# Side-chain choices in a minibinder for a sensor of ECF-type sigma factor

The target, a sensor of ECF-type sigma factor from Flavobacteriaceae: MKKITIILFVILTSWSTFSQDSDKREKIKSLKVAFITERLALTQTEAQKFWPIYNAYETEKDTQRKLGYEKRNQISEDITEAQARVMLNDLIKFERNRENLRIDFIENLLKQNVLPAKKILQLKTAEDEFNRKMLHEYRKRHGDKQEKP

The starting design, a 93-residue minibinder: MDYDFAIVGDRDKDVLLQFDPEIGKKVNVLFDEIKELEANRDAPEYDSKARSVLGKILKLLAPQAKISSQPSFSEAEDYLEDFMDQVMIETFD

In silico complex, binder last:
């Protein structure tokens, strides 16, 4: 228990300490590009239009995720009711904008005729399959840790 | 937007158990509770109960985070995305 708790704490602390590993993130992005391009059978023209738009969407989603943590961490017990109302209205507006990121991305693909609608419908599935592939790779590389204390 | 459990499915349970057997067992019980709740998504108490279970899962996976006992689905998605990012990065260590 103590050793397991320490290992988990180190991993979660490393999560905070490592914040960004640009080389590994670029490798992961390249693997995702290759996997989804093949899985959706994107043509060269489709891929050239799609990937800049998808990468911009992913970057904005990550930026908004980081801002979400900051906005939630600003809330304290020492604020007044008036301050709380302002913060709540700001948070509601922020979360509504975030919920629209995926919708706006899909509308952009449609408006610019980037992909056939059938391929857009399969995108969520392809993303999920990539995530499962990465979890499988993780287990494959770390799967013999059953002797771990 | 509904919370996407596709990232954390039955195959993901094995990863968590190999990663930390004690934490993995607790989280897997909570995933089973989520699956049971999903069978009755139209129930009036679904949202409250699902968010409560998500809060318990996130507290086990990210104990240092300031997580509500009933996080919004957006908040839960943020922490689970961070968890997946870390798994992907750790894959290449």
């Amino acid at each position: 228990m103590k050793k397991i708790t320490i290992i988990l704490f180190v991993i979660l602390t490393s999560w905070s300490t490592f914040s960004q590993d640009s080389d590994k993130r670029e490798k992961i992005k390249s693997l995702k590009v290759a996997f989804i391009t093949e899985r959706l059978a994107l043509t060269q023209t489709e891929a050239q239009k799609f990937w800049p738009i998808y990468n911009a969407y992913e970057t904005e989603k990550d930026t908004q995720r980081k801002l979400g943590y900051e906005k939630r961490n600003q809330i304290s017990e020492d604020i007044t009711e008036a301050q709380a109302r302002v913060m709540l209205n700001d948070l509601i507006k922020f979360e509504r904008n975030r919920e629209n990121l995926r919708i706006d991305f899909i509308e952009n693909l449609l408006k610019q005729n980037v992909l056939p609608a059938k391929k857009i419908l399969q995108l969520k599935t392809a993303e999920d399959e990539f995530n499962r592939k990465m979890l499988h790779e993780y287990r494959k590389r770390h799967g013999d840790k059953q002797e771990k204390p | 937007m509904d919370y996407d459990f596709a990232i954390v499915g039955d195959r993901d349970k094995d990863v968590l158990l190999q990663f930390d057997p004690e934490i993995g067992k607790k989280v897997n019980v909570l995933f089973d509770e989520i699956k049971e709740l999903e069978a009755n998504r139209d129930a009036p108490e679904y949202d409250s109960k699902a968010r409560s279970v998500l809060g318990k899962i996130l507290k086990l996976l990210a104990p240092q985070a300031k997580i509500s006992s009933q996080p919004s689905f957006s908040e839960a998605e943020d922490y689970l995305e961070d968890f997946m990012d870390q798994v992907m990065i750790e894959t290449f260590d």

The site is helical. Target I28, L31, M134, L135 and Y138 offer a hydrophobic surface bordered by lysines and arginines, while target R65, R72 and R98 form a basic patch around Y69. The binder meets the site mainly with helix 4, assisted by helix 1.

None of these binders has been made or assayed; all structures and outcomes are computed. Substitutions always refer to the binder, and each mutant is compared with its parent, the best design so far.

## 1. What does D14E/L60F/P63L do?

Binder D14 forms a salt bridge with target R139, while binder L60 and P63 make no lasting contact. The mutant is predicted to be deleterious and is dropped. It has no reliable placement on the target, so contacts cannot explain the result.

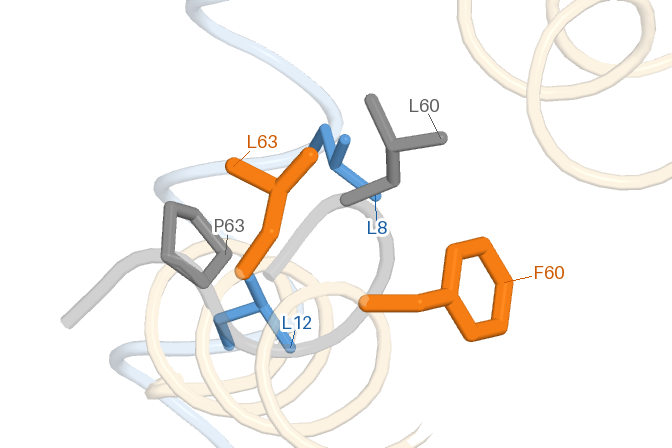
P63L and L60F, overlaid on the parent's pose near target L8 and L12, with old side chains gray, new ones orange and target residues blue. Here and below, any dashes link polar atoms that lie close in one sampled model; the description keeps to bonds found in a majority of the models.

## 2. How does D4A/A62G/M88R fare?

Binder M88 rests against target I28, F130, N131 and M134; binder D4 and A62 have no regular partners. By the model, this mutant is less likely to bind, and the parent stays. No clear bound arrangement emerges. Placing a charged arginine in a largely nonpolar patch is a plausible cause.

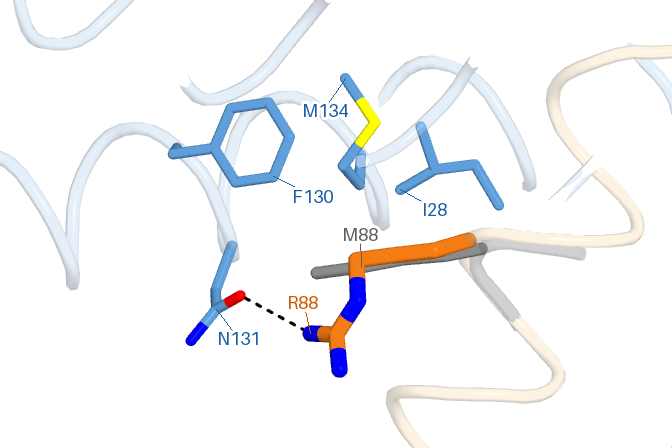
M88R with target I28, F130, N131 and M134.

## 3. What follows from F83M/D85L/M88I?

Binder D85 pairs with target R65, binder M88 occupies the patch around target I28, and binder F83 has no persistent contact. The combination is predicted to be deleterious and is set aside. Its docking is uncertain, but leucine cannot form the salt bridge, and β-branched isoleucine may fit the patch poorly.

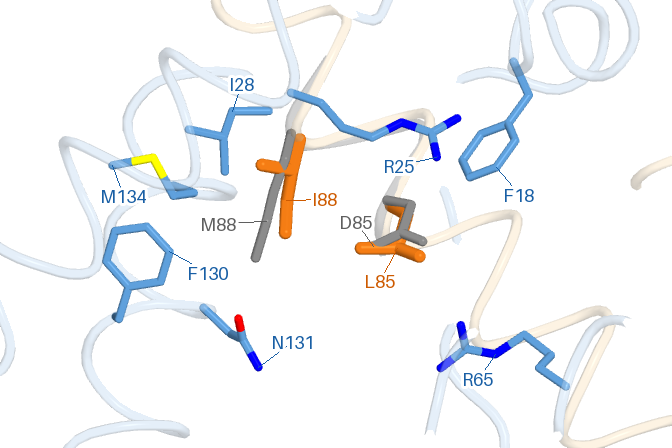
M88I and D85L with target residues including I28, R65, F130 and M134.

## 4. How does D12L/F83L/M88F compare?

Binder D12 lies against target L135, and binder F83 and M88 sit as before. The predicted effect is neutral, so the parent is retained.

In a shifted pose, binder F88 keeps methionine's partners, suggesting that the patch has room for a ring. Binder L12 has no stable contact, and binder L83 only grazes target W15.

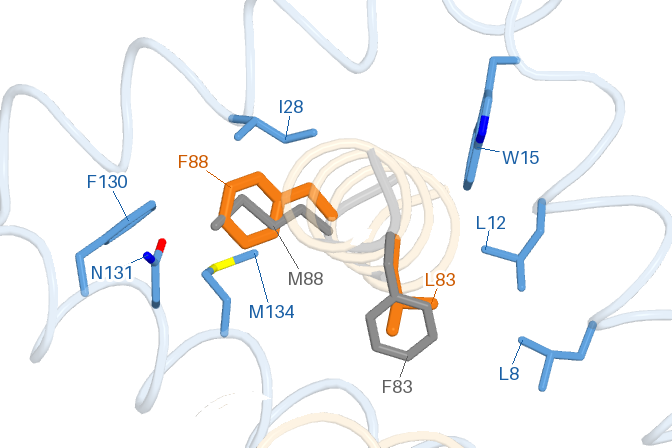
M88F and F83L with target residues including W15, I28, F130 and M134.

## 5. What happens with Q64L/E90T/T91E?

Binder Q64 touches target F9. Binder E90 and T91 both lean on target Y138 and make backbone hydrogen bonds with target H142 and R141, respectively; the threonine also meets target E137.

The model finds the mutant less likely to bind, and it is not kept. Its position is unresolved, though a glutamate at binder position 91 might be repelled by target E137.

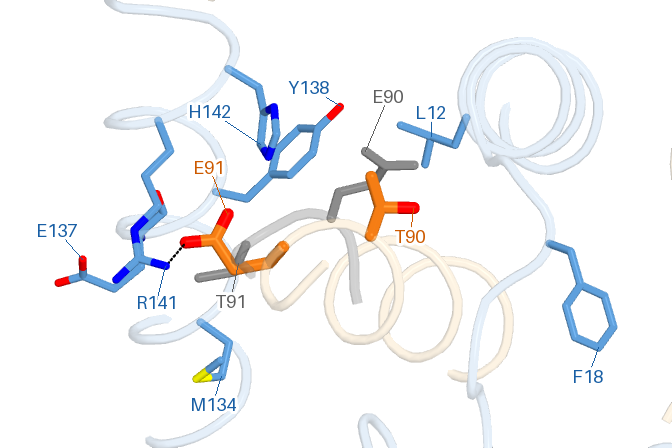
T91E and E90T with target residues including E137, Y138, R141 and H142.

## 6. What is the effect of R11D/F19M/M88F?

Binder R11 has no consistent partner, binder F19 touches target Y138, and binder M88 sits by target I28 and M134. This set is predicted to be beneficial, and the mutant becomes the parent.

The pose shifts, and binder D11 gains a salt bridge with target R139. Binder M19 stays on target Y138, while binder F88 meets target I28, N131, M134 and L135. Swapping a positive charge for a negative one probably suits this basic surface, though no substitution is tested alone.

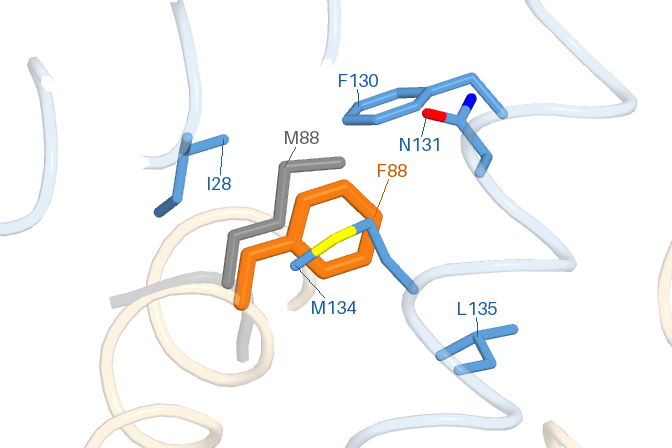
M88F with target I28, F130, N131, M134 and L135.

## 7. What does L60N/P63Y do?

Neither binder L60, in helix 3, nor binder P63, in a loop, holds a contact with the target. The mutant is much less likely to bind, by the model, and is discarded. No dependable complex is available to explain this. Both positions also change in mutant 1, hinting that they support the binder's own fold.

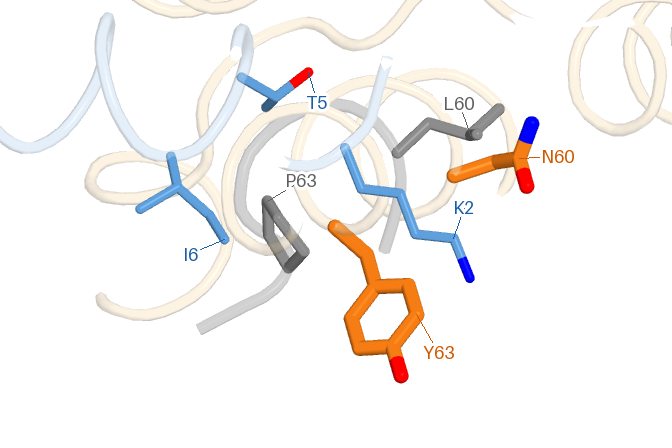
P63Y and L60N, overlaid on the parent's pose near target K2, T5 and I6.

## 8. How does D14Y/V15W/D82Q fare?

Binder D14 pairs with target R139, and binder V15 nestles against target Y138 and R139. Binder D82 forms a salt bridge with target R65 and a hydrogen bond with target Y69.

The prediction is strongly deleterious, leaving the parent in place. The mutant cannot be docked with confidence. Tryptophan may be too large for valine's space, and removing acids may spoil the charge match.

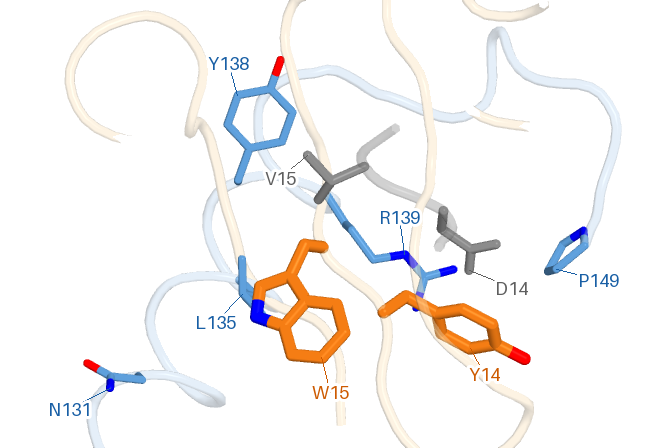
V15W and D14Y, overlaid on the parent's pose near target L135, Y138 and R139.

## 9. What follows from I23K/E81D/T91I?

Binder E81 pairs with target R65, binder T91 touches target M134, E137 and Y138, and binder I23 has no lasting contact. Binding is less likely, by the model, so the parent stays.

Binder D81 still touches target R65 but lacks the salt bridge, perhaps because aspartate is shorter. Binder I91 trades target E137 for R141, and in the shifted pose binder I89 leaves target K24 and R25.

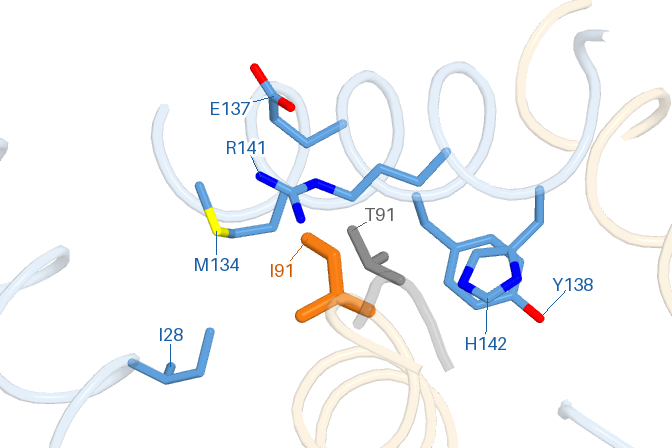
T91I with target residues including M134, E137, Y138 and R141.

## 10. What happens with M1Y/D78Y/Q86G?

Binder D78 lies against target R65 and Y69 and forms salt bridges with target R72 and R98. Binder M1 and Q86 have no regular partners.

This mutant is predicted to be highly deleterious and is dropped. It finds no settled placement. Tyrosine cannot replace aspartate's charge, and glycine may also destabilize helix 4.

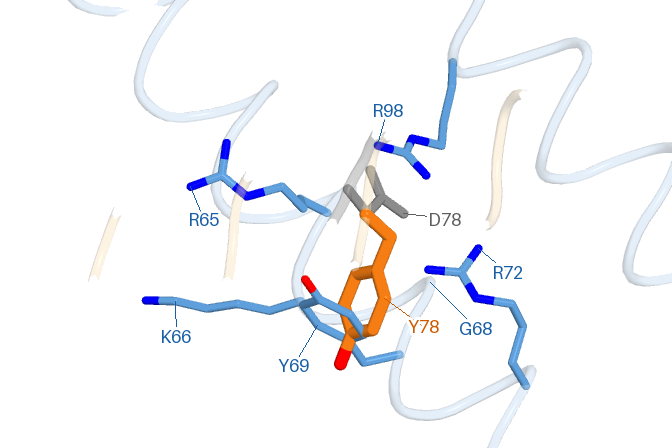
D78Y, overlaid on the parent's pose near target R65, Y69, R72 and R98.

## 11. How does D14A/L17V/D78G compare?

Binder D14 pairs with target R139, and binder D78 with target R72 and R98; binder L17 makes no persistent contact. The model rates the mutant far less likely to bind, and the parent stands.

The bound geometry is again unclear. With both a large and a tiny replacement for binder D78 in poorly ranked mutants, lost charge is a reasonable suspect.

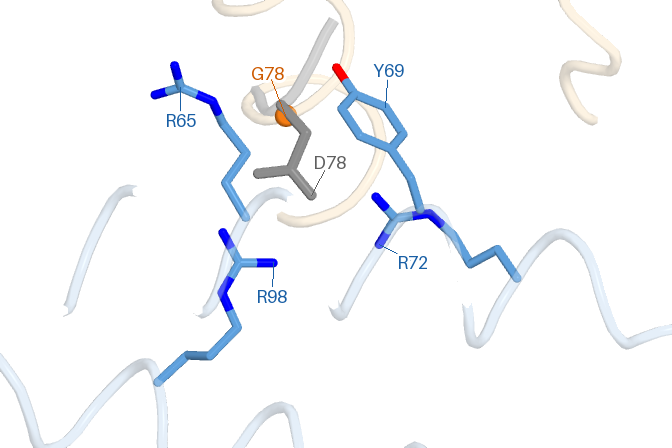
D78G, overlaid on the parent's pose near target R65, Y69, R72 and R98.

## 12. What is the effect of Q18E/Q86K/T91I?

Binder Q18 touches target Q146, binder T91 meets target M134, E137 and Y138, and binder Q86 has no stable partner. Together the substitutions are predicted to be deleterious, and none is kept.

The pose shifts, binder I91 adds contact with target R141, and binder K86 brushes target W15. Binder E18 pairs with target R139 as binder D11 loses that arginine, so the new salt bridge may merely displace an existing one.

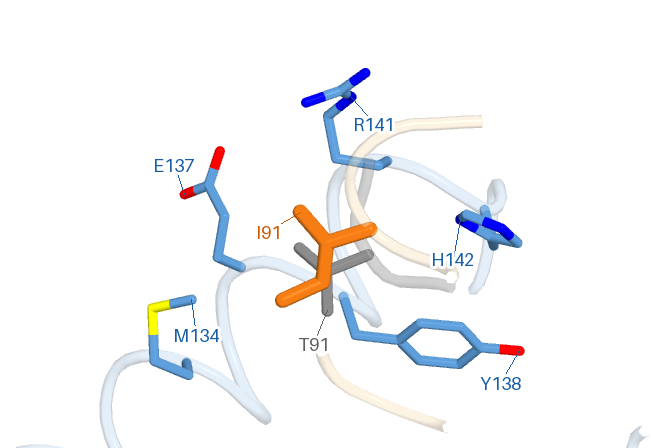
T91I with target M134, E137, Y138, R141 and H142.

## 13. What does D12L/Q64D/F92M do?

Binder D12 touches target L135, and binder F92 lies on target K27, I28, L31, M134 and R141. Binder Q64 has no lasting contact in this parent. By the model, the mutant is much more likely to bind, and it becomes the parent.

Binder L12 gives target L135 a nonpolar neighbor, and binder M92 settles along target K24, K27, I28 and L31. As the pose shifts, binder D11 switches from target R139 to R132. Flexible methionine may fit better than a ring, and leucine may help here, although D12L also appears in the neutral mutant 4.

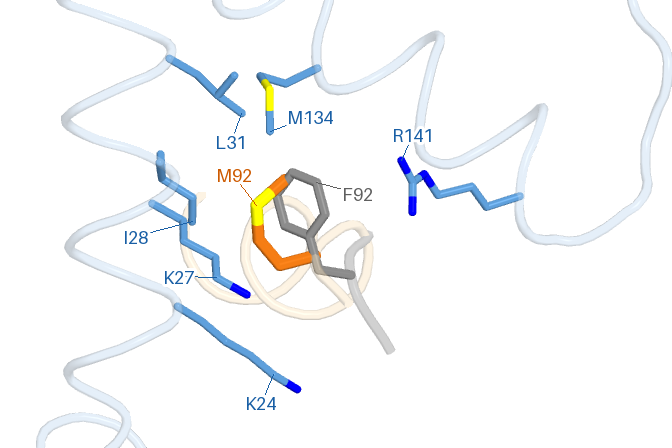
F92M with target K24, K27, I28, L31, M134 and R141.

## 14. How does I7Q/A62F fare?

Binder I7 only skims target D128 and R132, and binder A62 just reaches target L12. The pair is predicted to be beneficial and is carried forward in the new parent.

Binder Q7 grazes target R132, and binder F62 has no consistent partner. The pose shifts, and binder E81 loses its salt bridge with target R65. These contacts do not explain the gain.

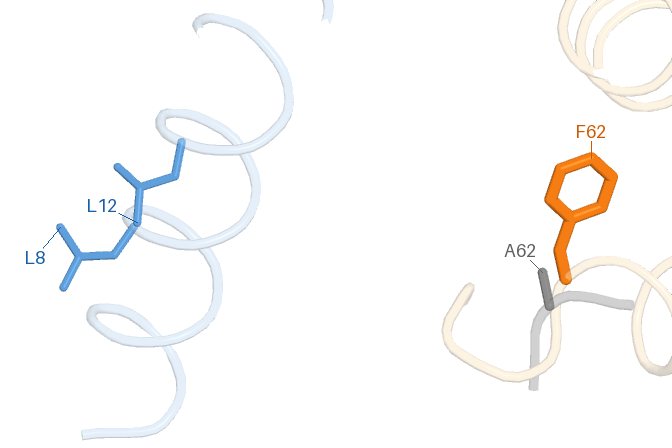
A62F with target L8 and L12.

## 15. What follows from M19I/V87W/M92Y?

Binder M19 and V87 both touch target Y138, the valine also reaching target L135. Binder M92 lies along target K24, K27, I28 and L31. This mutant is less likely to bind, by the model, and is set aside.

Binder I19 and W87 keep target Y138, but binder W87 and M84 lose target L135. Binder Y92 takes up the same partners as the earlier phenylalanine. The added bulk may disturb how helix 4 sits.

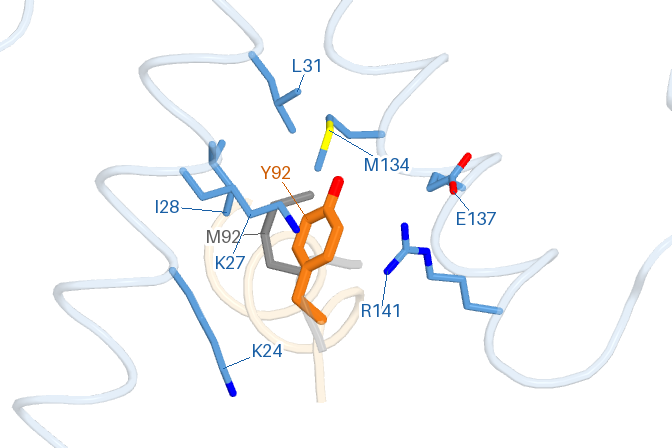
M92Y with target residues including K27, I28, L31, M134 and R141.

## 16. What happens with L12Y/T91R/M92W?

Binder L12 touches target L135, binder T91 meets target M134, E137 and Y138, and binder M92 lies by target I28 and L31. A strongly deleterious effect is predicted, so the parent remains.

Binder Y12 gains a hydrogen bond with target N131, but binder R91 brings a positive charge close to target R141. Binder W92 reaches target M134 and E137, while binder F88 loses target I28. Repulsion and crowding may both contribute.

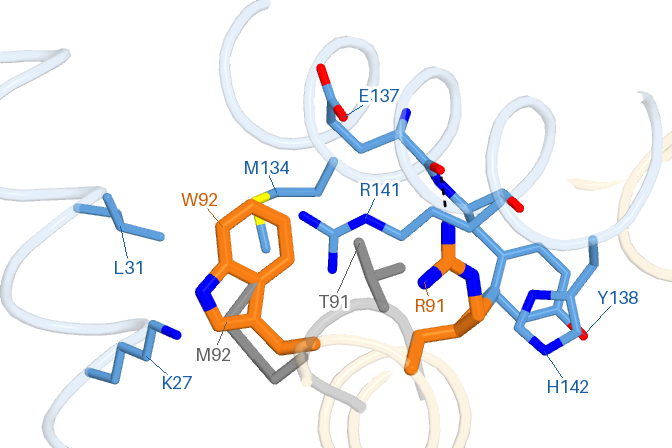
M92W and T91R with target residues including L31, M134, E137 and R141.

## 17. How does M1T/D78Y/E90T compare?

Binder D78 bridges target R72 and R98, binder E90 leans on target Y138, and binder M1 has no regular contact. The model makes this mutant far less likely to bind, and it is discarded.

Binder T90 keeps target Y138, and binder T1 brushes target E99. Binder Y78 touches target R65 and R98 without the salt bridges, again suggesting that the charge matters.

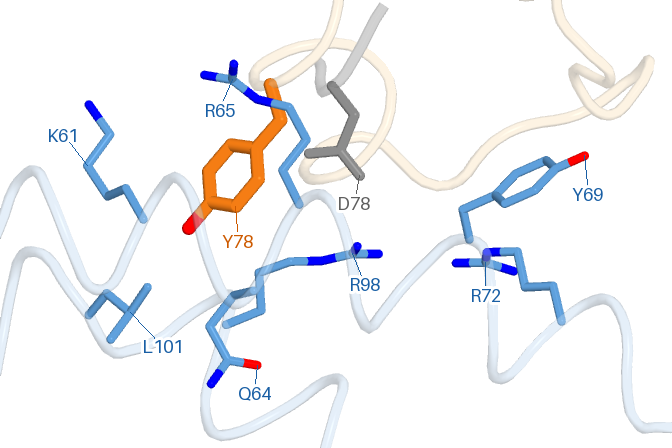
D78Y with target residues including R65, Y69, R72 and R98.

## 18. What is the effect of D14P/M84F/I89L?

Binder D14 pairs with target R139, binder M84 touches target L135, and binder I89 rests on target K24 and R25. The mutant is predicted to be neutral, and the parent is kept.

Each new side chain retains its predecessor's neighbors, though proline forms no salt bridge. That bridge therefore seems dispensable here, and the hydrophobic swaps appear tolerated.

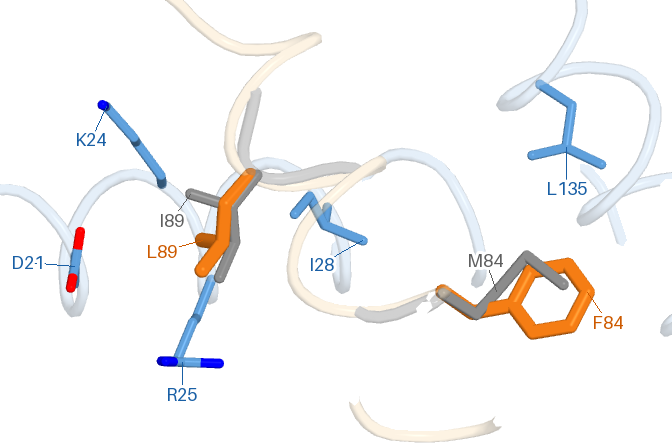
I89L and M84F with target D21, K24, R25, I28 and L135.

## The resulting design

The best design overall is mutant 14: MDYDFAQVGDDLKDVLLQMDPEIGKKVNVLFDEIKELEANRDAPEYDSKARSVLGKILKLLFPDAKISSQPSFSEAEDYLEDFMDQVFIETMD

It carries I7Q/R11D/D12L/F19M/A62F/Q64D/M88F/F92M. By the model, it is far more likely to bind than the start, and its interface is predicted with confidence.

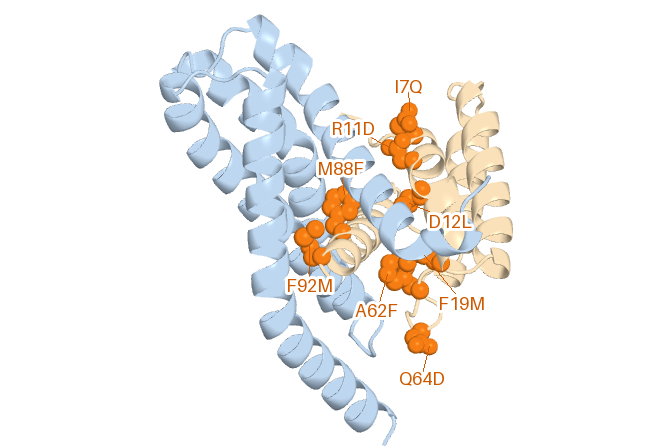
The whole final complex, with the target pale blue, the binder pale orange and side chains that differ from the start as orange spheres.

## What this target wants from a binder

Every mutant combines substitutions, so preferences at single positions are inferences.

The predictions favor acids on helix 4 facing the basic patch. The best supported is binder D78, paired with target R72 and R98, followed by binder D82 and D85 at target R65. On helix 1, binder D11 adds a salt bridge with target R132.

They also favor well-fitted nonpolar side chains: a phenyl ring at binder position 88 against target I28, M134 and L135, and flexible methionine at binder position 92 beside target I28 and L31. Binder L12, V15, M19, M84 and V87 cover target L135 and Y138. Small, uncharged threonine is favored at binder position 91, where every mutant with a replacement ranks lower.

The predictions argue against removing the charge at binder position 78, adding charge at 88 or 91, and placing bulky aromatics at 15, 87 or 92. Binder L60 and P63 also seem best left alone, even though they hold no contact with the target.